User: The target is RmbA from Enterobacteriaceae: MLDRHNHLSSGFIFVDFSFPNLRRFTDLQWADSLADSGMHIVLISDRSLTPLANYWILKSNKIQGIIYSDDDDIVQQQKMHRLFTGRLANSKRGRTLNYTEFILLKRFVSGISIQQIVNIDNIDIKKLYVHKLRLENKLGHSIHKIISNIL

The starting design is a helical minibinder: SEEEKIDEFVIGLLDYVEEKEKKGEISVSTFKIILRLLAFLVLDSEIAFYAFKTLIKIALKNEKLRKLSFKVVSEKVPKELQEKIYKEVEEEQ

Predicted complex (target, then binder):
């Protein structure tokens, strides 16, 4: 759905929320660019991206649900019922990136070095490494590995 | 209404599948998710039944997707509806 040009005035848009597409999901305007008000975005997601997905659920009222490929039938049925009854499909499950971790991820996927981040954000380098470690722990992968998988 | 939301959900899924098919990017795991979602809805929605048939036609073009669709249909869809699906798919070829 990354190249979709036409907007529906209402409806559901499904998005591959995956590591190869990660650069898009650190663009601050991706959800607003994809969907007009009244549209519902559903993320087809890797489980390890749950902390980023949860971040976006808090930031955007357009993101209404997350579907994982390994959800069992009962969980999938419960999610679909919540989507159709007009209830929010998500109580958050699992960890969530905070703003600092999201911005750090965005800078890394843009190719910005640690030294450049120190200069841009005026942050102590020791604190930056702590935030980087927390981000990596939440995502379950090193930044190096994450960046190597971006398309 | 709930029925309108189901219709919109199904239309969104069809748009997604058609776009992925045009790009040759449909993965087996993604197609399985979509089939399972639609199989759940076919008893409650005529448009979901139509969409499910459409996906089966797509699946028949690819050996791995064909096996997947037969498995999902046999496990998730009532037997009399299974027969209707295959008859209509065959007639529309």
């Amino acid at each position: 759905m990354l190249d979709r040009h036409n907007h529906l005035s209402s409806g559901f848009i499904f998005v591959d929320f995956s590591f190869p597409n990660l650069r898009r999901f650190t663009d601050l305007q991706w959800a607003d660019s994809l969907a007009d008000s009244g549209m519902h975005i559903v993320l087809i997601s890797d489980r390890s991206l749950t902390p980023l997905a949860n971040y976006w659920i808090l930031k955007s009222n357009k993101i209404q649900g997350i579907i994982y490929s390994d959800d069992d039938d009962i969980v999938q049925q419960q999610k679909m019922h919540r989507l159709f009854t007009g209830r929010l499909a998500n109580s958050k499950r699992g960890r969530t990136l905070n703003y600092t971790e999201f911005i750090l991820l965005k800078r890394f996927v843009s190719g910005i070095s640690i030294q450049q981040i120190v200069n841009i954000d005026n942050i102590d380098i020791k604190k930056l490494y702590v935030h980087k470690l927390r981000l990596e722990n939440k995502l379950g992968h090193s930044i190096h590995k994450i960046i190597s998988n971006i398309l | 209404s709930e029925e309108e939301k189901i219709d919109e959900f199904v239309i969104g899924l069809l748009d997604y599948v058609e776009e992925k098919e045009k790009k040759g990017e449909i993965s087996v795991s993604t197609f399985k998710i979509i089939l399972r979602l639609l199989a759940f809805l076919v008893l409650d929605s005529e448009i979901a039944f139509y969409a499910f048939k459409t996906l089966i036609k797509i699946a028949l073009k690819n050996e791995k997707l064909r096996k997947l669709s037969f498995k999902v249909v046999s496990e998730k869809v009532p037997k009399e509806l299974q027969e209707k699906i295959y008859k209509e798919v065959e007639e529309e070829q």

Which site are we looking at?

Expert: It spans the target's helical stretch from Asp73 to Phe84, strands bearing Phe12, Phe14, Asp16, Ile44 and Ile67, and loops bearing Leu2, Arg4, Ser69 and Asp71. All structures and outcomes here are computed, with nothing measured in an assay. Each step makes one substitution in the template, the best binder so far. The starting design has no reliable placement on the target.

User: Tell me whether serine in place of Gly12, in the binder's first helix, gains or loses predicted affinity.

Expert: It loses predicted affinity. Neither version docks convincingly, so contacts cannot explain why. Glycine stays.

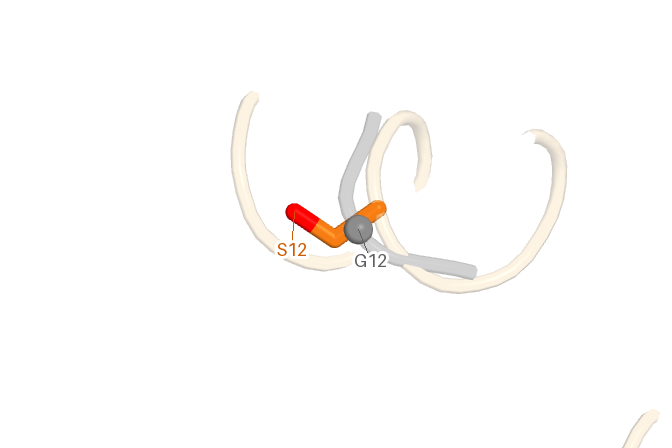
Serine in place of Gly12, with the old side chain gray and the new orange; target residues, blue in these close-ups, are too distant to appear. Only one of the repeated predictions is pictured each time, with dashes for its possible hydrogen bonds; a bond that most other predictions lack is treated as absent in the text.

User: Assess whether tyrosine in place of Phe9, in the same helix, is likely to gain or lose affinity.

Expert: Likely to lose it. The ring acquires a polar hydroxyl, but with both placements uncertain, the cause is unclear. Phenylalanine stays.

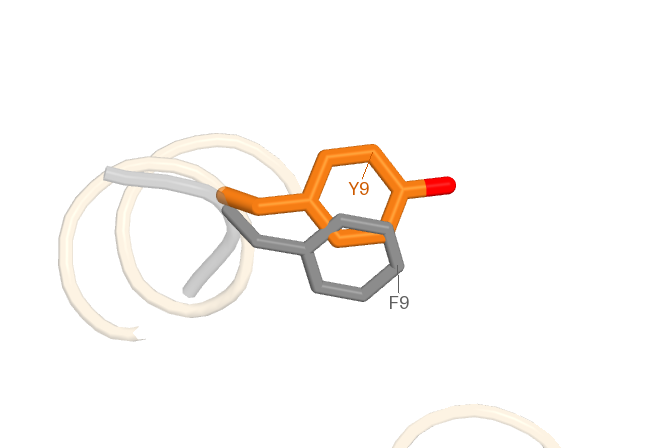
Tyrosine in place of Phe9, with no target residue nearby.

User: Is lysine in place of Tyr16, further along that helix, harmful or helpful?

Expert: Harmful, by prediction. A flexible, charged chain replaces an aromatic ring, again without a dependable structure to interpret. The template is unchanged.

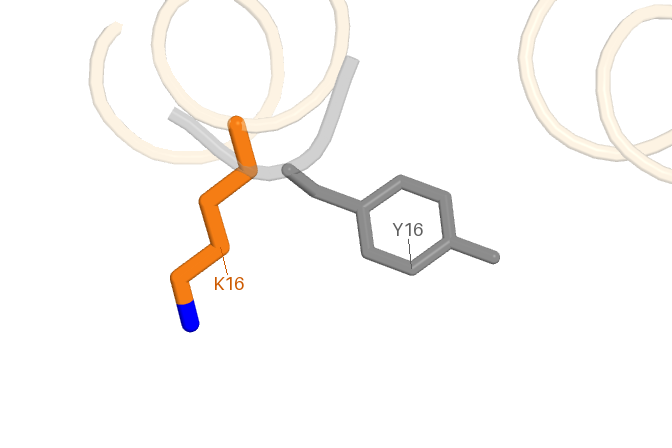
Lysine in place of Tyr16, with no target residue nearby.

User: With methionine in place of Leu37, in the second helix, is predicted binding worse than the template's?

Expert: No, it's far better. The binder now docks confidently, with Met37 against the target's Ile67, Gln76 and Met80. Both side chains are nonpolar, but unbranched methionine may reach into this patch more easily than leucine. This becomes the template.

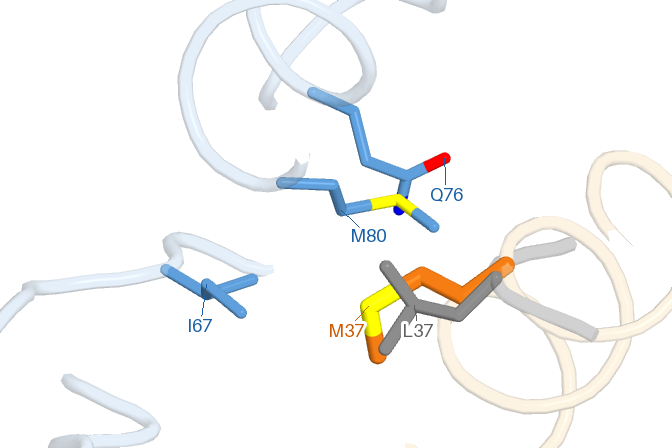
Methionine in place of Leu37, with target Ile67, Gln76 and Met80.

User: In the model, does asparagine in place of Thr30, also in the second helix, tighten or loosen the complex?

Expert: It tightens the modelled complex. Threonine has no consistent contact, while asparagine grazes the target's Asp16, Ile44 and Ser69. Its amide may suit this partly polar edge, though such light contact explains little. Asn30 is carried forward.

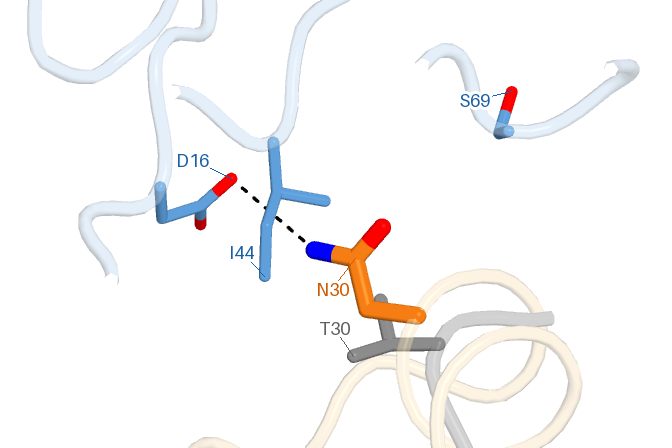
Asparagine in place of Thr30, with target Asp16, Ile44 and Ser69.

User: Does histidine in place of Ile33, a turn along, gain or lose predicted affinity?

Expert: Neither; predicted affinity is about unchanged. Isoleucine rests against the target's Ile67 and Ser69, its backbone hydrogen-bonding to Gln76. Histidine keeps these contacts, reaches Asp71, and adds hydrogen bonds to Gln76 and the backbone of Tyr68 and Ser69. The cost of taking a polar ring out of water may cancel those gains. Ile33 stays.

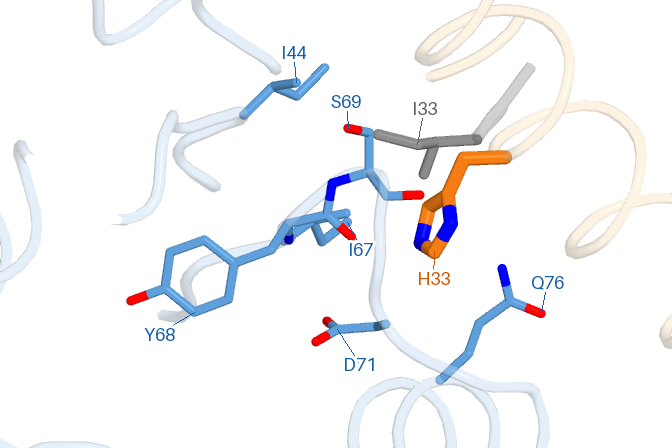
Histidine in place of Ile33, with target Ile67, Tyr68, Ser69, Asp71 and Gln76.

User: Is asparagine in place of Glu2, at the start of the first helix, likely to gain or lose affinity?

Expert: Likely neither; affinity probably holds. Glutamate brushes the target's His81, Phe84 and Thr85, and asparagine only the last two. The charge seems to matter little at this fringe. Glu2 stays.

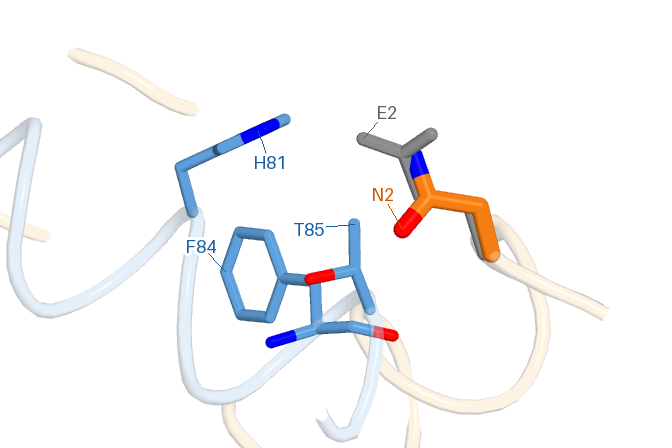
Asparagine in place of Glu2, with target His81, Phe84 and Thr85.

User: Is lysine in place of Tyr50, in the third helix, harmful or helpful?

Expert: Helpful, in the prediction. Tyrosine makes no lasting contact, whereas lysine lies against the target's Leu2, which the binder's Leu14 now meets too. Lysine's hydrocarbon stem may help enclose that leucine while its charge stays in water. Lys50 joins the template.

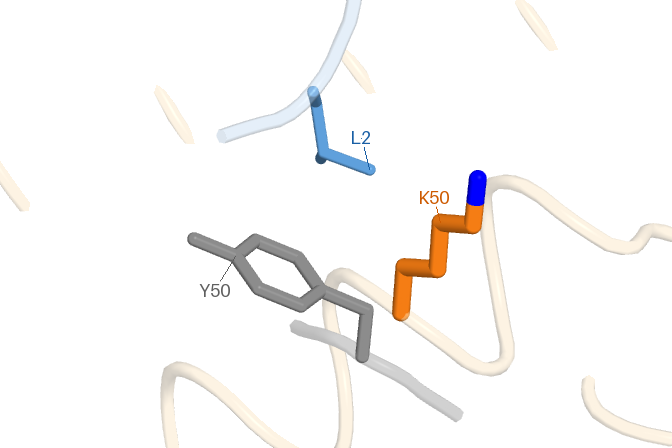
Lysine in place of Tyr50, with target Leu2.

User: With glutamate in place of Met37, is predicted binding worse than the template's?

Expert: Yes, far worse. Glutamate still touches the target's Met80 and hydrogen-bonds to Gln76, but loses Ile67. The binder's Phe40 also picks up contact with target Asp73. These gains probably cannot repay putting a charge in a largely nonpolar patch. Met37 stays.

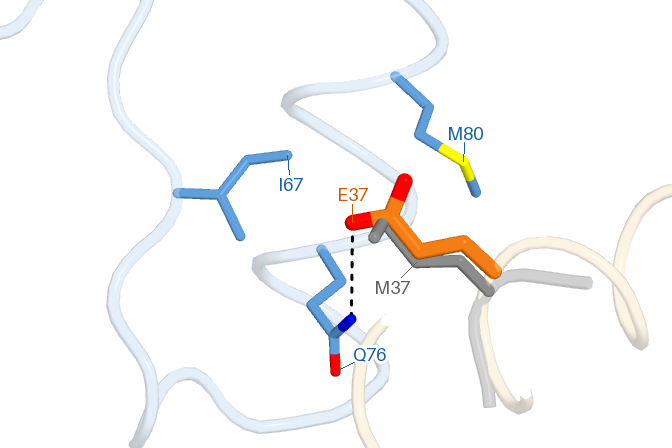
Glutamate in place of Met37, with target Ile67, Gln76 and Met80.

User: Does phenylalanine in place of Leu41, in the second helix, tighten or loosen the modelled complex?

Expert: Neither; the modelled complex is about as tight. Leucine contacts the target's Phe84; the larger ring adds Met80, and binder Phe40 meets target Asp73. However, hydrogen bonds from binder Ile33 to target Gln76 and from binder Arg36 to target Asp71 disappear, perhaps offsetting the extra packing. Leu41 stays.

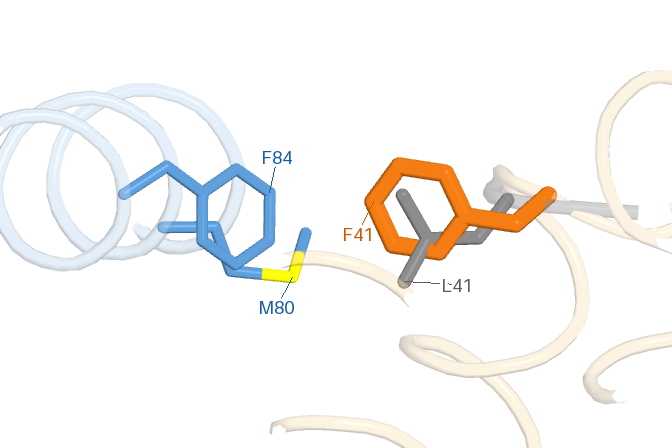
Phenylalanine in place of Leu41, with target Met80 and Phe84.

User: Tell me whether tyrosine in place of Leu14, in the first helix, gains or loses predicted affinity.

Expert: Neither; predicted affinity holds. Either residue sits against the target's Leu2. Binder Asn30 gains a hydrogen bond to target Asp16, while binder Ile33 and Lys50 let go of target Gln76 and Leu2, respectively. It looks like an even trade, and Leu14 stays.

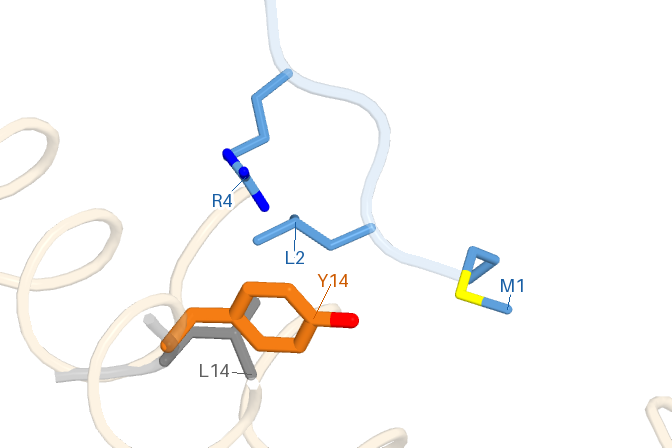
Tyrosine in place of Leu14, with target Met1, Leu2 and Arg4.

User: Assess whether lysine in place of Arg36, in the second helix, is likely to gain or lose affinity.

Expert: Likely neither. Both form a salt bridge with the target's Asp73, though lysine lacks arginine's contact with Gln76 and hydrogen bond to the Asp71 backbone. Some contacts elsewhere lapse too, including binder Asp15's salt bridge to target Arg4. The positive charge may be enough here. Arg36 stays.

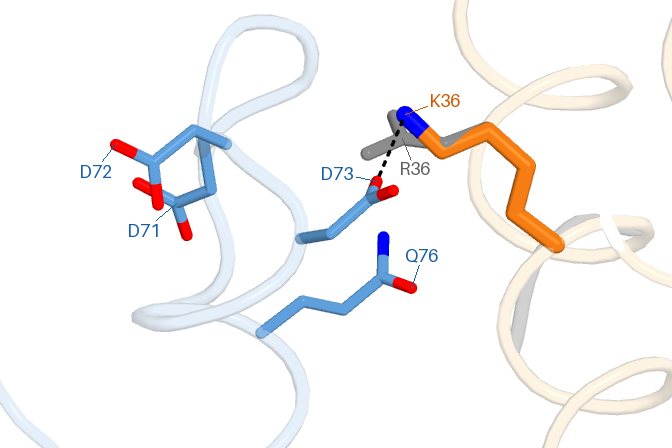
Lysine in place of Arg36, with target Asp71, Asp73 and Gln76.

User: Is histidine in place of Phe9 harmful or helpful?

Expert: Very harmful, by prediction. In the template, Phe9 nestles among the target's Phe12, Phe14, Met80, Leu83 and Phe84. With histidine, the binder no longer settles reliably anywhere. A smaller, polar ring presumably suits this hydrophobic pocket poorly. Phe9 stays.

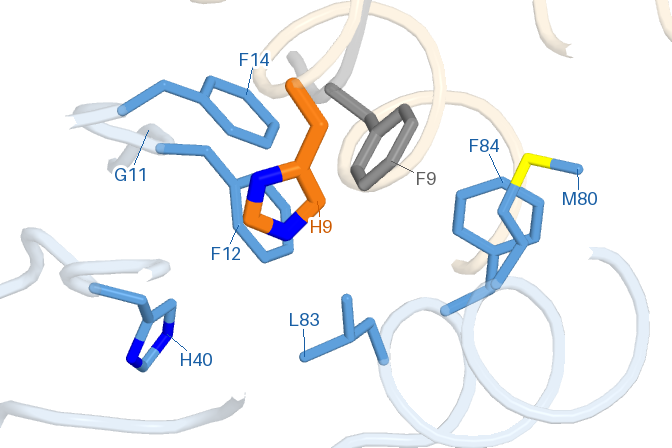
Histidine in place of Phe9, overlaid on the template's pose, with target Phe12, Phe14, Met80, Leu83 and Phe84.

User: With methionine in place of Leu13, in the first helix, is predicted binding worse than the template's?

Expert: No, they're comparable. Both offer a nonpolar surface to the target's Phe14, which seems to suffice. Binder Asn30 gains a hydrogen bond to target Asp16 as binder Ile33 loses its bond to target Gln76. Leu13 stays.

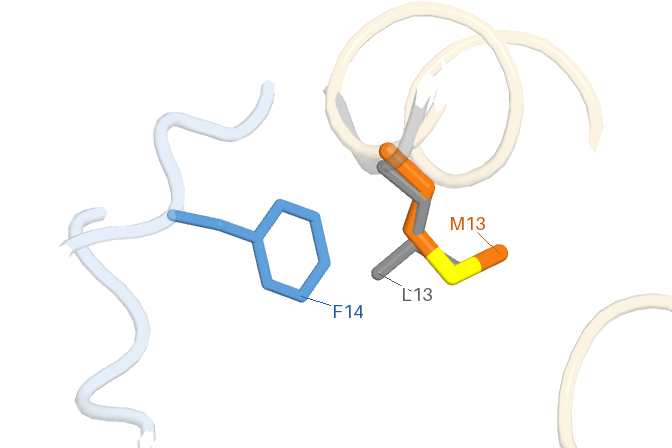
Methionine in place of Leu13, with target Phe14.

User: In the model, does glutamine in place of Phe9 tighten or loosen the complex?

Expert: It loosens the modelled complex greatly. Of the target's pocket residues, glutamine reaches only Phe12 and Phe84. The binder shifts, bringing its Glu2, Lys5 and Ile6 against target Thr85. Tyrosine, histidine and glutamine all add polarity and all fare worse, suggesting that the pocket prefers a wholly nonpolar side chain. Phe9 stays.

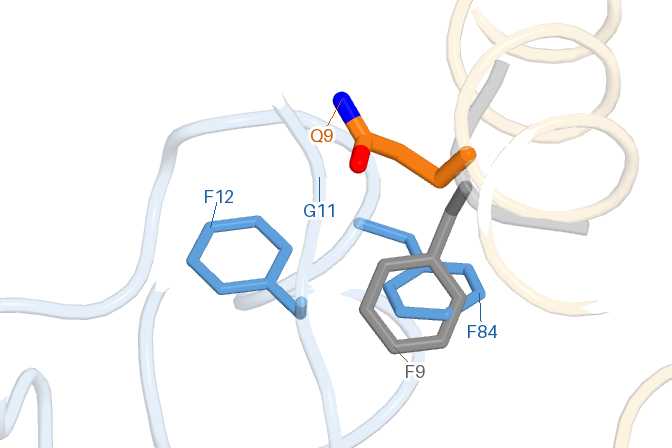
Glutamine in place of Phe9, with the old binder overlaid on the new pose, beside target Gly11, Phe12 and Phe84.

User: Does valine in place of Ala51, in the third helix, gain or lose predicted affinity?

Expert: It loses predicted affinity. Alanine skims the target's Leu2, while valine has no regular target contact, although binder Leu41 gains one with target Met80. Valine's branching may sit poorly in the helix, but the contacts leave the cause uncertain. Ala51 stays.

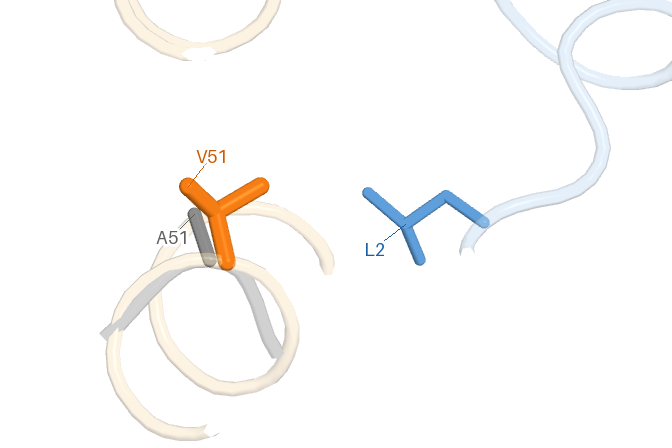
Valine in place of Ala51, with target Leu2.

User: Is phenylalanine in place of Leu14 likely to gain or lose affinity?

Expert: Likely neither; affinity probably holds. The ring keeps contact with the target's Leu2, which binder Ala51 now presses against too. Binder Asn30 hydrogen-bonds to target Asp16, and binder Lys76 lies against target Asp73, with no clear benefit. As with tyrosine, extra bulk seems merely tolerated. Leu14 stays.

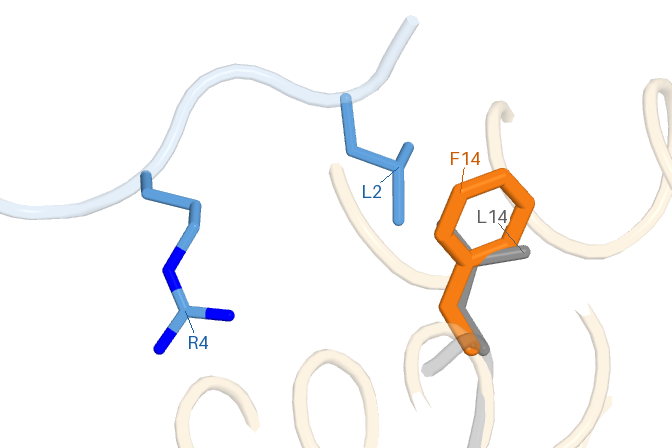
Phenylalanine in place of Leu14, with target Leu2 and Arg4.

User: Which design is best overall?

Expert: The template with methionine in place of Leu37, asparagine in place of Thr30 and lysine in place of Tyr50. It has a confidently modelled interface and far better predicted binding than the start.

Its sequence is: SEEEKIDEFVIGLLDYVEEKEKKGEISVSNFKIILRMLAFLVLDSEIAFKAFKTLIKIALKNEKLRKLSFKVVSEKVPKELQEKIYKEVEEEQ

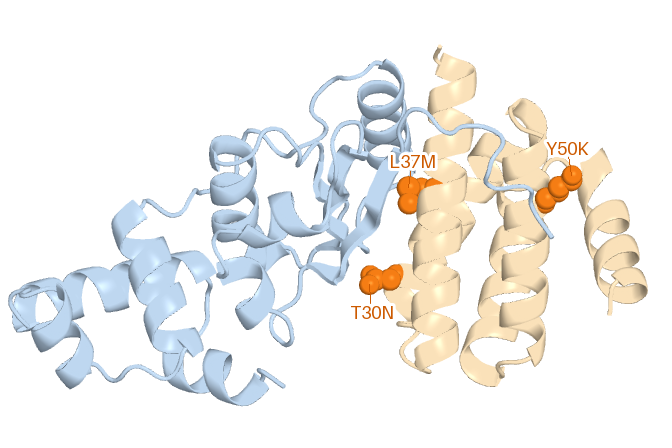
The final complex, with the target pale blue, the binder pale orange and the substituted side chains as orange spheres.

User: What does this target want from a binder?

Expert: The predictions favor two nonpolar anchors: phenylalanine at binder position 9, in the pocket of target Phe12, Phe14, Met80, Leu83 and Phe84, and methionine at 37, against target Ile67, Gln76 and Met80. At the edges, they favor asparagine at binder position 30, lysine at 50 beside target Leu2, and small alanine at 51.

Binder positions 13, 14 and 41 accept the other bulky hydrophobic residues tried, and either arginine or lysine at 36 pairs with target Asp73. The models argue against polarity at 9, negative charge or leucine at 37, and valine at 51. Serine at 12 and lysine at 16 are also disfavored, though only tried before the binder docks reliably. Extra hydrogen bonds alone do not assure better predicted binding.